Substitutions at a nanobody interface with a diguanylate cyclase

The site on this Erysipelotrichales diguanylate cyclase poses a mixed chemical problem. A helix presents aliphatic side chains among acidic and basic ones, while a neighbouring strand offers backbone hydrogen bonds. A binder must cover nonpolar surface without stranding the polar groups around it.

The target sequence is: MCLITLQDHSKFESDKEKNKQYMEKVMHKIQASLCNGLRIGDIVSRFSVNQFVVLLPTCNYENAVLAIDRVLRKVRYSLNSTNFTIEISMEEVTPKE

The starting nanobody is: QVQLVESVGGLVQPGDSLRLSCAASGPTFSRLSMAWFRQVPGKEREFVSHILRGGAALYADSVEGRFTISRDSAKRTVYLQMNTLAPEDTAAYYCAAIPGKHYSTSPRSPYLSWGQGTLVTVSS

The two are predicted to dock like this:
């Protein structure tokens, strides 16, 4: 199971607040790209204001990352001049350390 | 911590190939993802390539088809094979390590460790 995070790297919290409408527009682009580019039977769920959970039932994590990266390529390019990045991580229980 | 040491870079001509290596110290190599970034003076580090701990490789569009990332767990080393080099590839190249469950193209992500960088110059 993959967690997709739209990360705002802005230096100040006040800038992050101003960016919320733009973030929502980008989240809609991400959702549209995932829905159009993934197969029937794959699951895309909005997890938070800046996160999606994606389940590809026939893929291990590494193959899921490859598929998601390919599908989101154009959205990544639209973000190159911004403080936003799209990050992908495995959804699992964090070890105590 | 993980310490990373890049190979010596070089001065090459357009069309040449060069192979960089990044040796990692410590017992955690098999649990790491590794990435290459590059930096031109006056700019932020730019994503080049990422290899997940299981070997899946991802590339920036500007290098896809020309560069190949690979890893050798026995030698605890990540390689970047750079083919068909052009003057636009001139930069300081940095390897970076991140937990194996993460993929990011951002130099601002919390990488565990960075190499000191190695200069690759492609003459114009």
């Amino acid at each position: 199971m993959c967690l997709i995070t739209l990360q705002d790297h802005s230096k100040f919290e006040s800038d992050k607040e101003k960016n919320k409408q733009y973030m929502e527009k980008v989240m809609h682009k991400i959702q549209a790209s995932l829905c159009n580019g993934l197969r029937i039977g794959d699951i895309v769920s909005r997890f938070s204001v800046n996160q999606f959970v994606v389940l590809l039932p026939t893929c291990n994590y590494e193959n899921a990352v490859l598929a998601i990266d390919r599908v989101l390529r154009k959205v990544r390019y639209s973000l190159n001049s911004t403080n936003f990045t799209i990050e992908i991580s495995m959804e699992e229980v964090t070890p105590k350390e | 911590q993980v310490q990373l040491v890049e190979s010596v870079g070089g001065l090459v001509q357009p069309g040449d190939s060069l192979r960089l290596s990044c040796a990692a110290s410590g017992p955690t190599f098999s649990r790491l993802s590794m990435a290459w970034f590059r930096q031109v003076p006056g700019k932020e580090r730019e994503f080049v390539s990422h290899i997940l701990r299981g070997g899946a490789a991802l590339y920036a569009d500007s290098v896809e088809g020309r560069f190949t990332i690979s890893r050798d767990s026995a030698k605890r080393t990540v390689y970047l094979q750079m083919n068909t080099l052009a003057p636009e590839d001139t930069a300081a190249y940095y390897c970076a390590a991140i937990p194996g469950k993460h993929y990011s193209t951002s130099p601002r992500s919390p990488y565990l460790s960075w190499g000191q960088g190695t200069l690759v110059t492609v003459s114009s």

Numbering is sequential along each chain and follows no antibody scheme. Structures and outcomes are computed rather than measured, with each effect obtained by comparing the scores of predicted interfaces. Every trial modifies the incumbent, the best design so far.

In trial 1, L52D scores far below the starting design. Leu52 of CDR2 rests against target Glu62 and Val65, whereas the aspartate variant cannot be placed with confidence. The likely cost is losing nonpolar contact while bringing a carboxylate close to another.

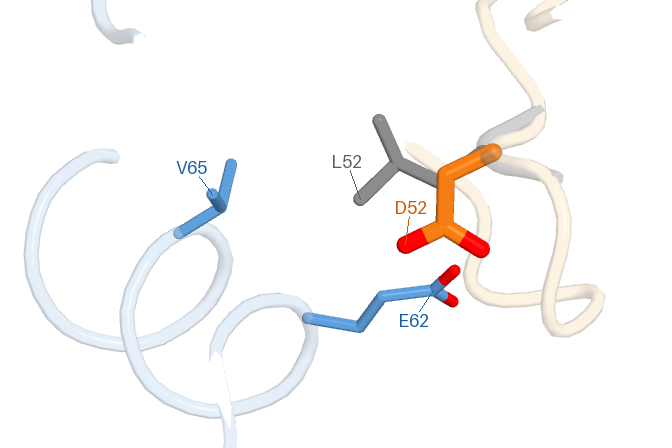
L52D is overlaid on the earlier pose, with the old side chain gray, the new one orange, and target Glu62 and Val65 blue. Throughout, dashed lines are the polar contacts of just the one model drawn; the text follows the consensus of the predictions, so the two can differ.

Trial 2, L52F+G100S, lowers predicted affinity. The phenylalanine adds target Tyr61 to leucine's contacts, and CDR3 position 100 still only grazes that tyrosine. However, binder Ala56 leaves target Leu66 and binder Lys101 loses its backbone hydrogen bond to Tyr61, suggesting that neighbouring contacts are disturbed.

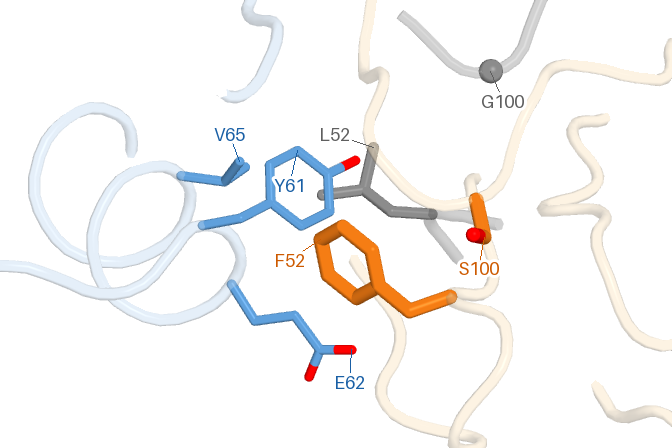
L52F+G100S is shown with target Tyr61, Glu62 and Val65.

With A56F+R108N in trial 3, predicted binding is greatly reduced. CDR2 position 56 keeps target Leu66 but loses both its packing and its backbone hydrogen bond with target Glu62. In CDR3, Asn108 gives up arginine's contact with target His9. Either loss could outweigh the contacts gained elsewhere.

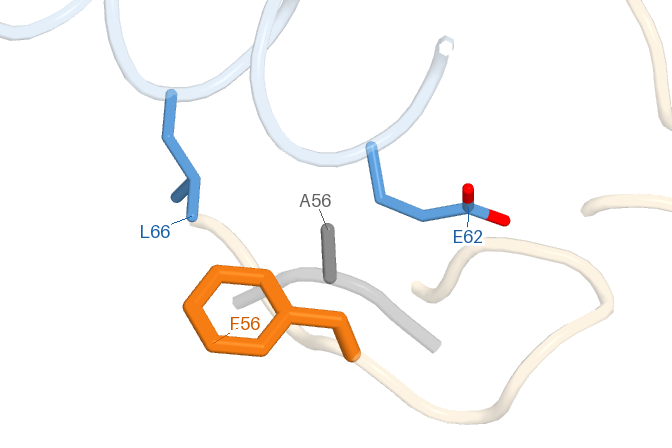
A56F appears beside target Glu62 and Leu66.

L58I+S106N, in trial 4, scores below the incumbent. In CDR2, Ile58 retains target Val65 and Asp69 but loses Leu66. CDR3 position 106, formerly peripheral, gains a hydrogen bond to target Glu87. The new bond brings no net benefit, although the two effects cannot be separated.

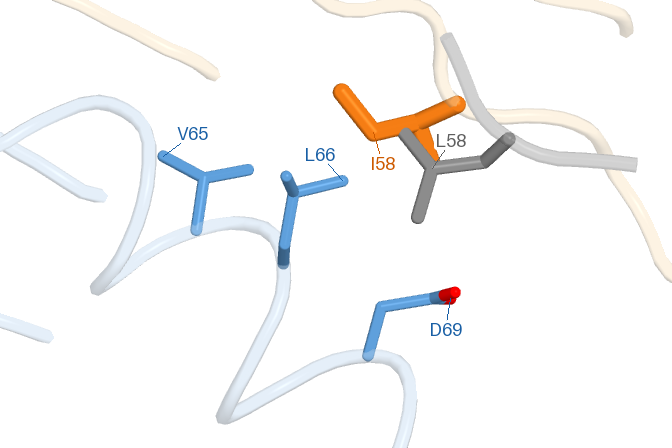
L58I is drawn with target Val65, Leu66 and Asp69.

Trial 5 combines R53H+A56R+R108Y, and predicted affinity is much lower. CDR2 position 53 still skims target Glu62, and Tyr108 preserves the contact with target His9. Arg56 keeps alanine's interactions and adds a hydrogen bond to target Asn63. These contacts do not explain the decline.

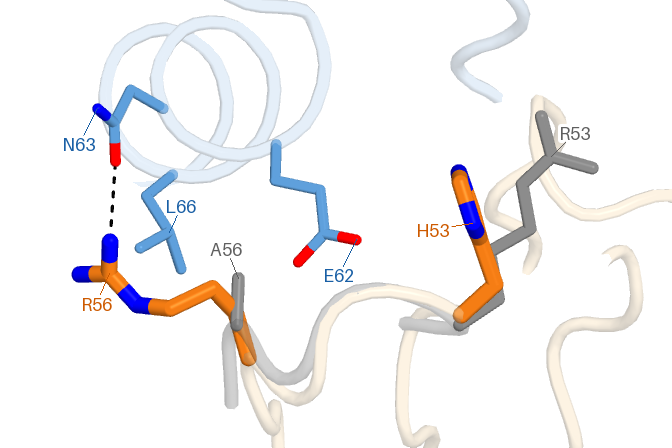
R53H+A56R is shown near target Glu62, Asn63 and Leu66.

In trial 6, A56H+K101D sharply reduces predicted binding. The incumbent uses the backbone of Ala56 to bond to target Glu62, and that of CDR3 Lys101 to bond to target Tyr61 and Met90. The variant has no reliable placement, perhaps because of bulk at 56 or charge reversal at 101.

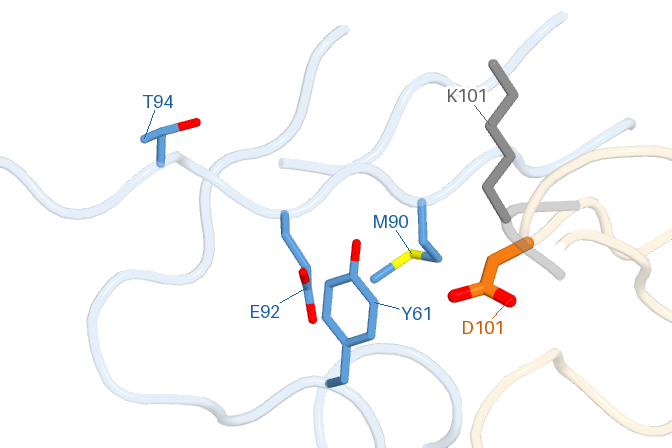
K101D appears with target Tyr61, Met90, Glu92 and Thr94.

L52F alone, in trial 7, scores below the incumbent. The ring again reaches target Tyr61, but the losses of trial 2 recur, and binder Gly54 also loses its backbone bond to target Glu62. In this sequence, the larger side chain seems to cost more than it contributes.

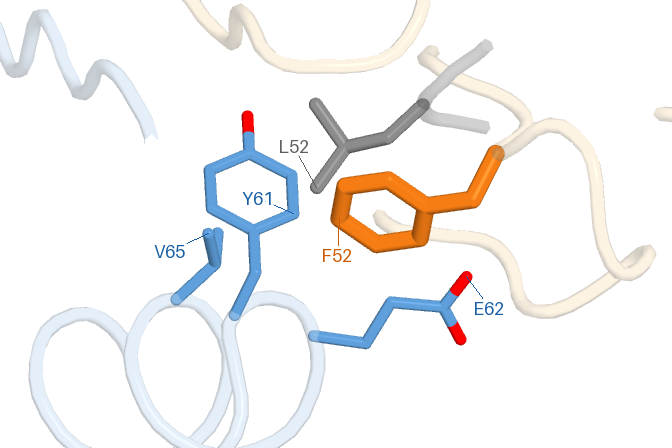
L52F is drawn against target Tyr61, Glu62 and Val65.

Trial 8, R53P+K101T, improves predicted binding and becomes the incumbent. Thr101 preserves the backbone bonds to target Tyr61 and Met90 and now also packs against Met90, while binder His102 gains packing and a hydrogen bond with target Glu87. Pro53, like arginine, hardly meets target Glu62. Threonine may favor strand pairing and proline may stiffen CDR2, but neither is tested alone.

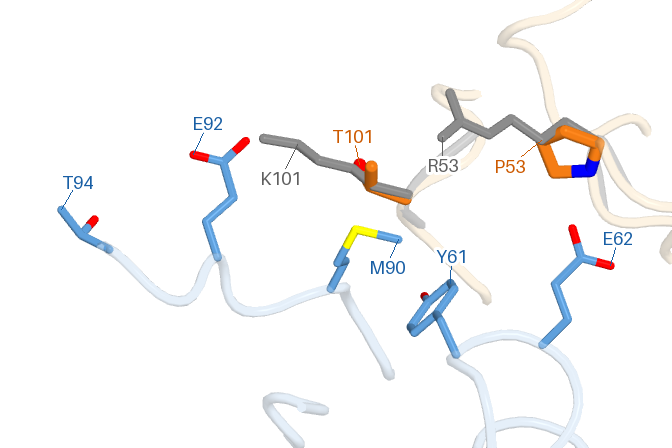
R53P+K101T is shown with target Tyr61, Glu62, Met90, Glu92 and Thr94.

With Y103V+S109N in trial 9, predicted affinity is lower. Tyr103 of CDR3 bridges helix and strand, packing against target Val65, Asp69 and Ile88 and hydrogen bonding to Asp69. Valine retains only the Val65 contact and the backbone pairing with Ile88. Because binder position 109 still bonds to target Glu87, the missing phenol is the likelier cause.

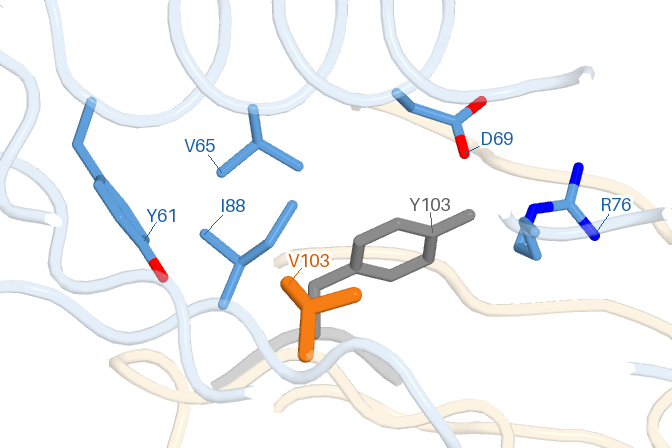
Y103V appears among target residues including Val65, Asp69 and Ile88.

T105V leaves predicted binding essentially unchanged in trial 10 and is not retained. This CDR3 residue exchanges a hydrogen bond to target Arg76 for packing against it, suggesting that nonpolar contact can stand in for the hydroxyl.

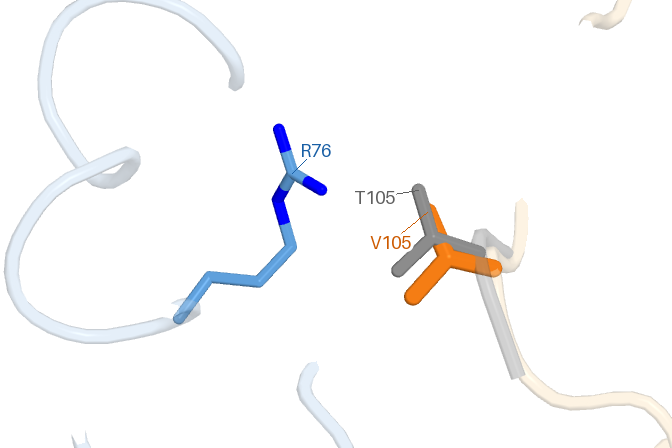
T105V is drawn beside target Arg76.

In trial 11, L58Q scores below the incumbent. Glutamine keeps target Leu66 and Asp69 and adds a hydrogen bond to the latter, but loses Val65. The bond may not repay the cost of removing water from an amide at this partly nonpolar surface.

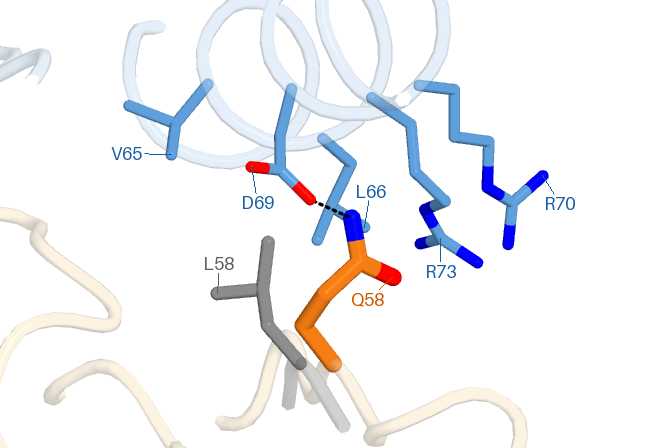
L58Q is shown with target Val65, Leu66, Asp69, Arg70 and Arg73.

Trial 12, Y59W, scores about level with the incumbent, which stands. The CDR2 tyrosine only brushes target Arg73, and tryptophan only brushes target Arg76, consistent with a position at the rim of the interface.

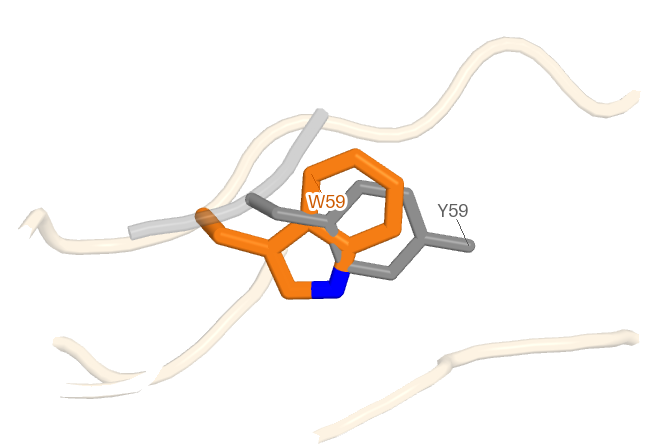
Y59W is shown with no target residue near enough to draw.

P53I+Y103R+S109T makes predicted affinity much lower in trial 13. No dependable pose remains in which to follow the marginal contact of Pro53, the bridge made by Tyr103 or the bond from Ser109 to target Glu87. Arginine may fit poorly between target Val65 and Ile88, though all three substitutions could contribute.

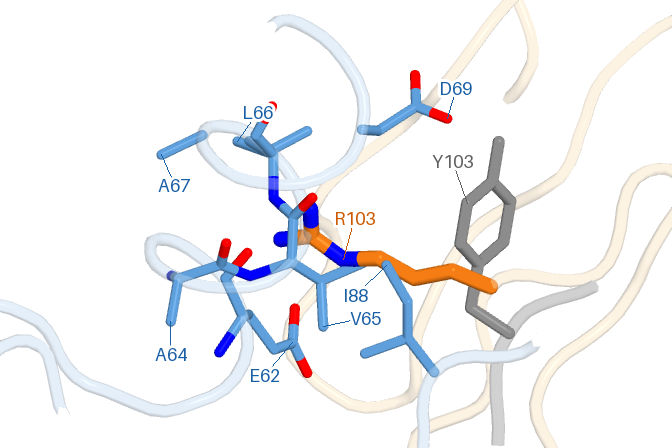
Y103R is overlaid on the earlier pose, near target residues including Val65, Asp69 and Ile88.

In trial 14, A56L+R108W scores far below the incumbent. The binder shifts, and its positions 54, 55 and 56 all lose backbone bonds to target Glu62. Trp108 still touches target His9 but lacks arginine's hydrogen bond to target Asn83. Crowding at 56 would fit every enlargement tried there, although each comes with other substitutions.

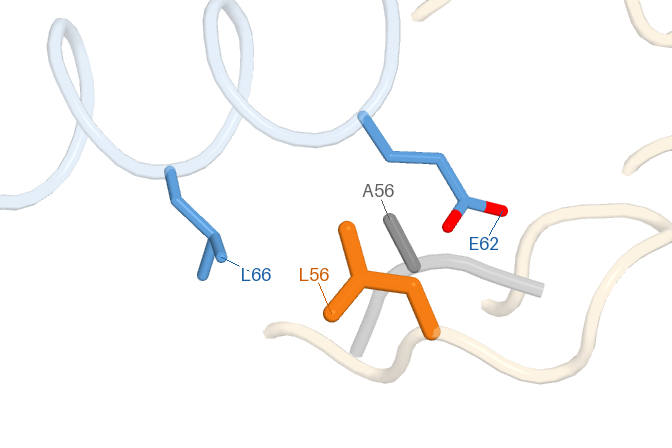
A56L appears with target Glu62 and Leu66.

Trial 15 applies L52F, and predicted affinity is higher, so the substitution is carried forward. The ring adds target Tyr61 to Glu62 and Val65 as before. Some contacts lapse, including the bond from binder Gly55 to Glu62, but binder Ala56 now keeps target Leu66 and position 101 keeps its bond to Tyr61. The R53P+K101T background apparently accommodates a ring that the starting sequence does not.

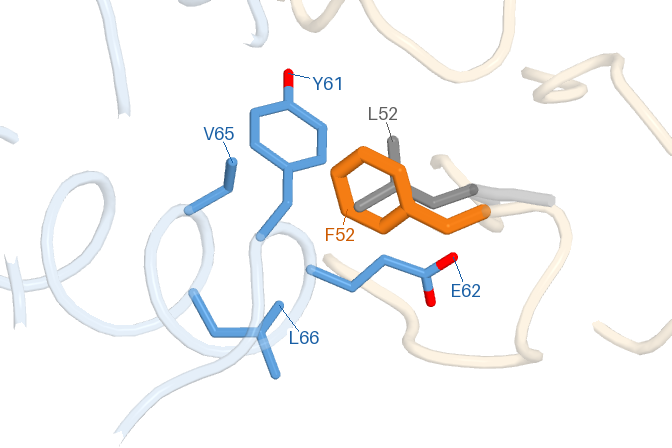
L52F is shown with target Tyr61, Glu62, Val65 and Leu66.

With G100T+Y103W+T105N in trial 16, predicted binding is strongly reduced. Position 100 remains marginal, but the pose shifts: Trp103 loses target Asp69 and pairs with the backbone of Met90 instead of Ile88, while Asn105 leaves target Arg76 to pair with Ile88. CDR2 also loses backbone bonds to target Glu62. The altered strand register may pull that loop out of position.

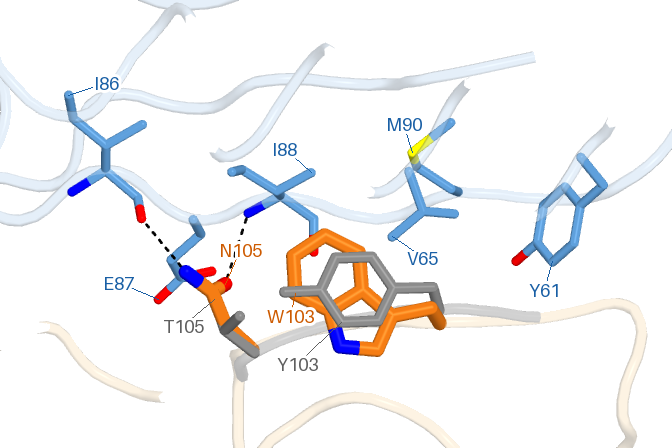
Y103W+T105N is shown with the old binder laid onto the new pose, near target residues including Glu87, Ile88 and Met90.

G54A+L58I+S104G scores above the incumbent in trial 17 and replaces it. Ala54 keeps the backbone bond to target Glu62, and Ile58 matches leucine's contacts with target Leu66 and Asp69. In CDR3, Gly104 gives up serine's hydrogen bond to target Glu87, and in CDR2, Phe52 leaves target Tyr61. The contacts offer no clear reason for the gain, and no single substitution can be credited.

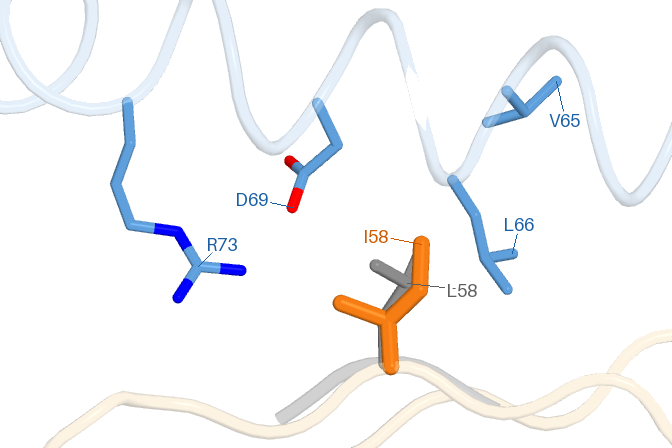
L58I is drawn with target Val65, Leu66, Asp69 and Arg73.

Trial 18, T105N+S109P, lowers predicted affinity greatly. In the incumbent, Thr105 packs against and bonds to target Arg76, and Ser109 bonds to target Glu87; the variant cannot be confidently positioned. Proline removes a hydroxyl and restricts the backbone, but Asn105, also present in trial 16, could equally be responsible.

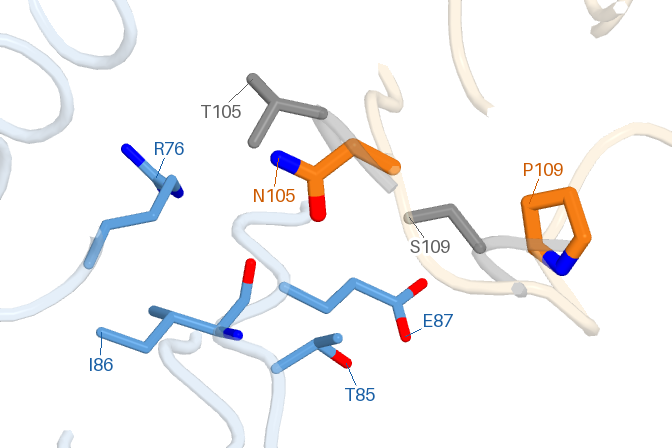
T105N+S109P appears with target Arg76, Thr85, Ile86 and Glu87.

The best design overall comes from trial 17, carries L52F+R53P+G54A+L58I+K101T+S104G, and scores far above the start with a confidently predicted interface. Its sequence is: QVQLVESVGGLVQPGDSLRLSCAASGPTFSRLSMAWFRQVPGKEREFVSHIFPAGAAIYADSVEGRFTISRDSAKRTVYLQMNTLAPEDTAAYYCAAIPGTHYGTSPRSPYLSWGQGTLVTVSS

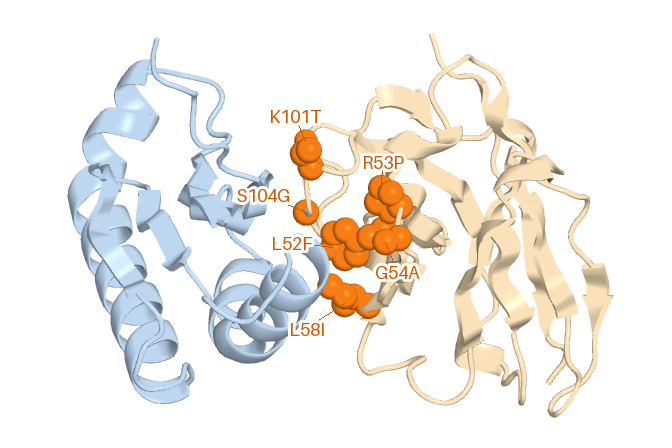
The final complex is shown with the target pale blue, the binder pale orange and the side chains that differ from the start as orange spheres.

The predictions favor a binder that holds the helix and strand together. On the helix, CDR2 offers backbone bonds to target Glu62 from small residues at 54 and 56, while hydrophobic residues at 52 and 58 cover target Val65 and Leu66. Phenylalanine at 52 is favored only once Pro53 and Thr101 are present. The binder's framework Asp61 adds a salt bridge to target Arg73.

Along the strand, binder Thr101 and Tyr103 pair with target Met90 and Ile88, and the tyrosine reaches across to target Asp69. Polar His102 and Ser109 bond to target Glu87, Arg108 meets target His9, Thr82 and Asn83, and position 105 accepts threonine or valine. The predictions disfavor aspartate at 52 and glutamine at 58. Less certainly, since the evidence comes from combined substitutions, they also disfavor enlarging Ala56, replacing Tyr103 or Arg108, and placing asparagine at 105.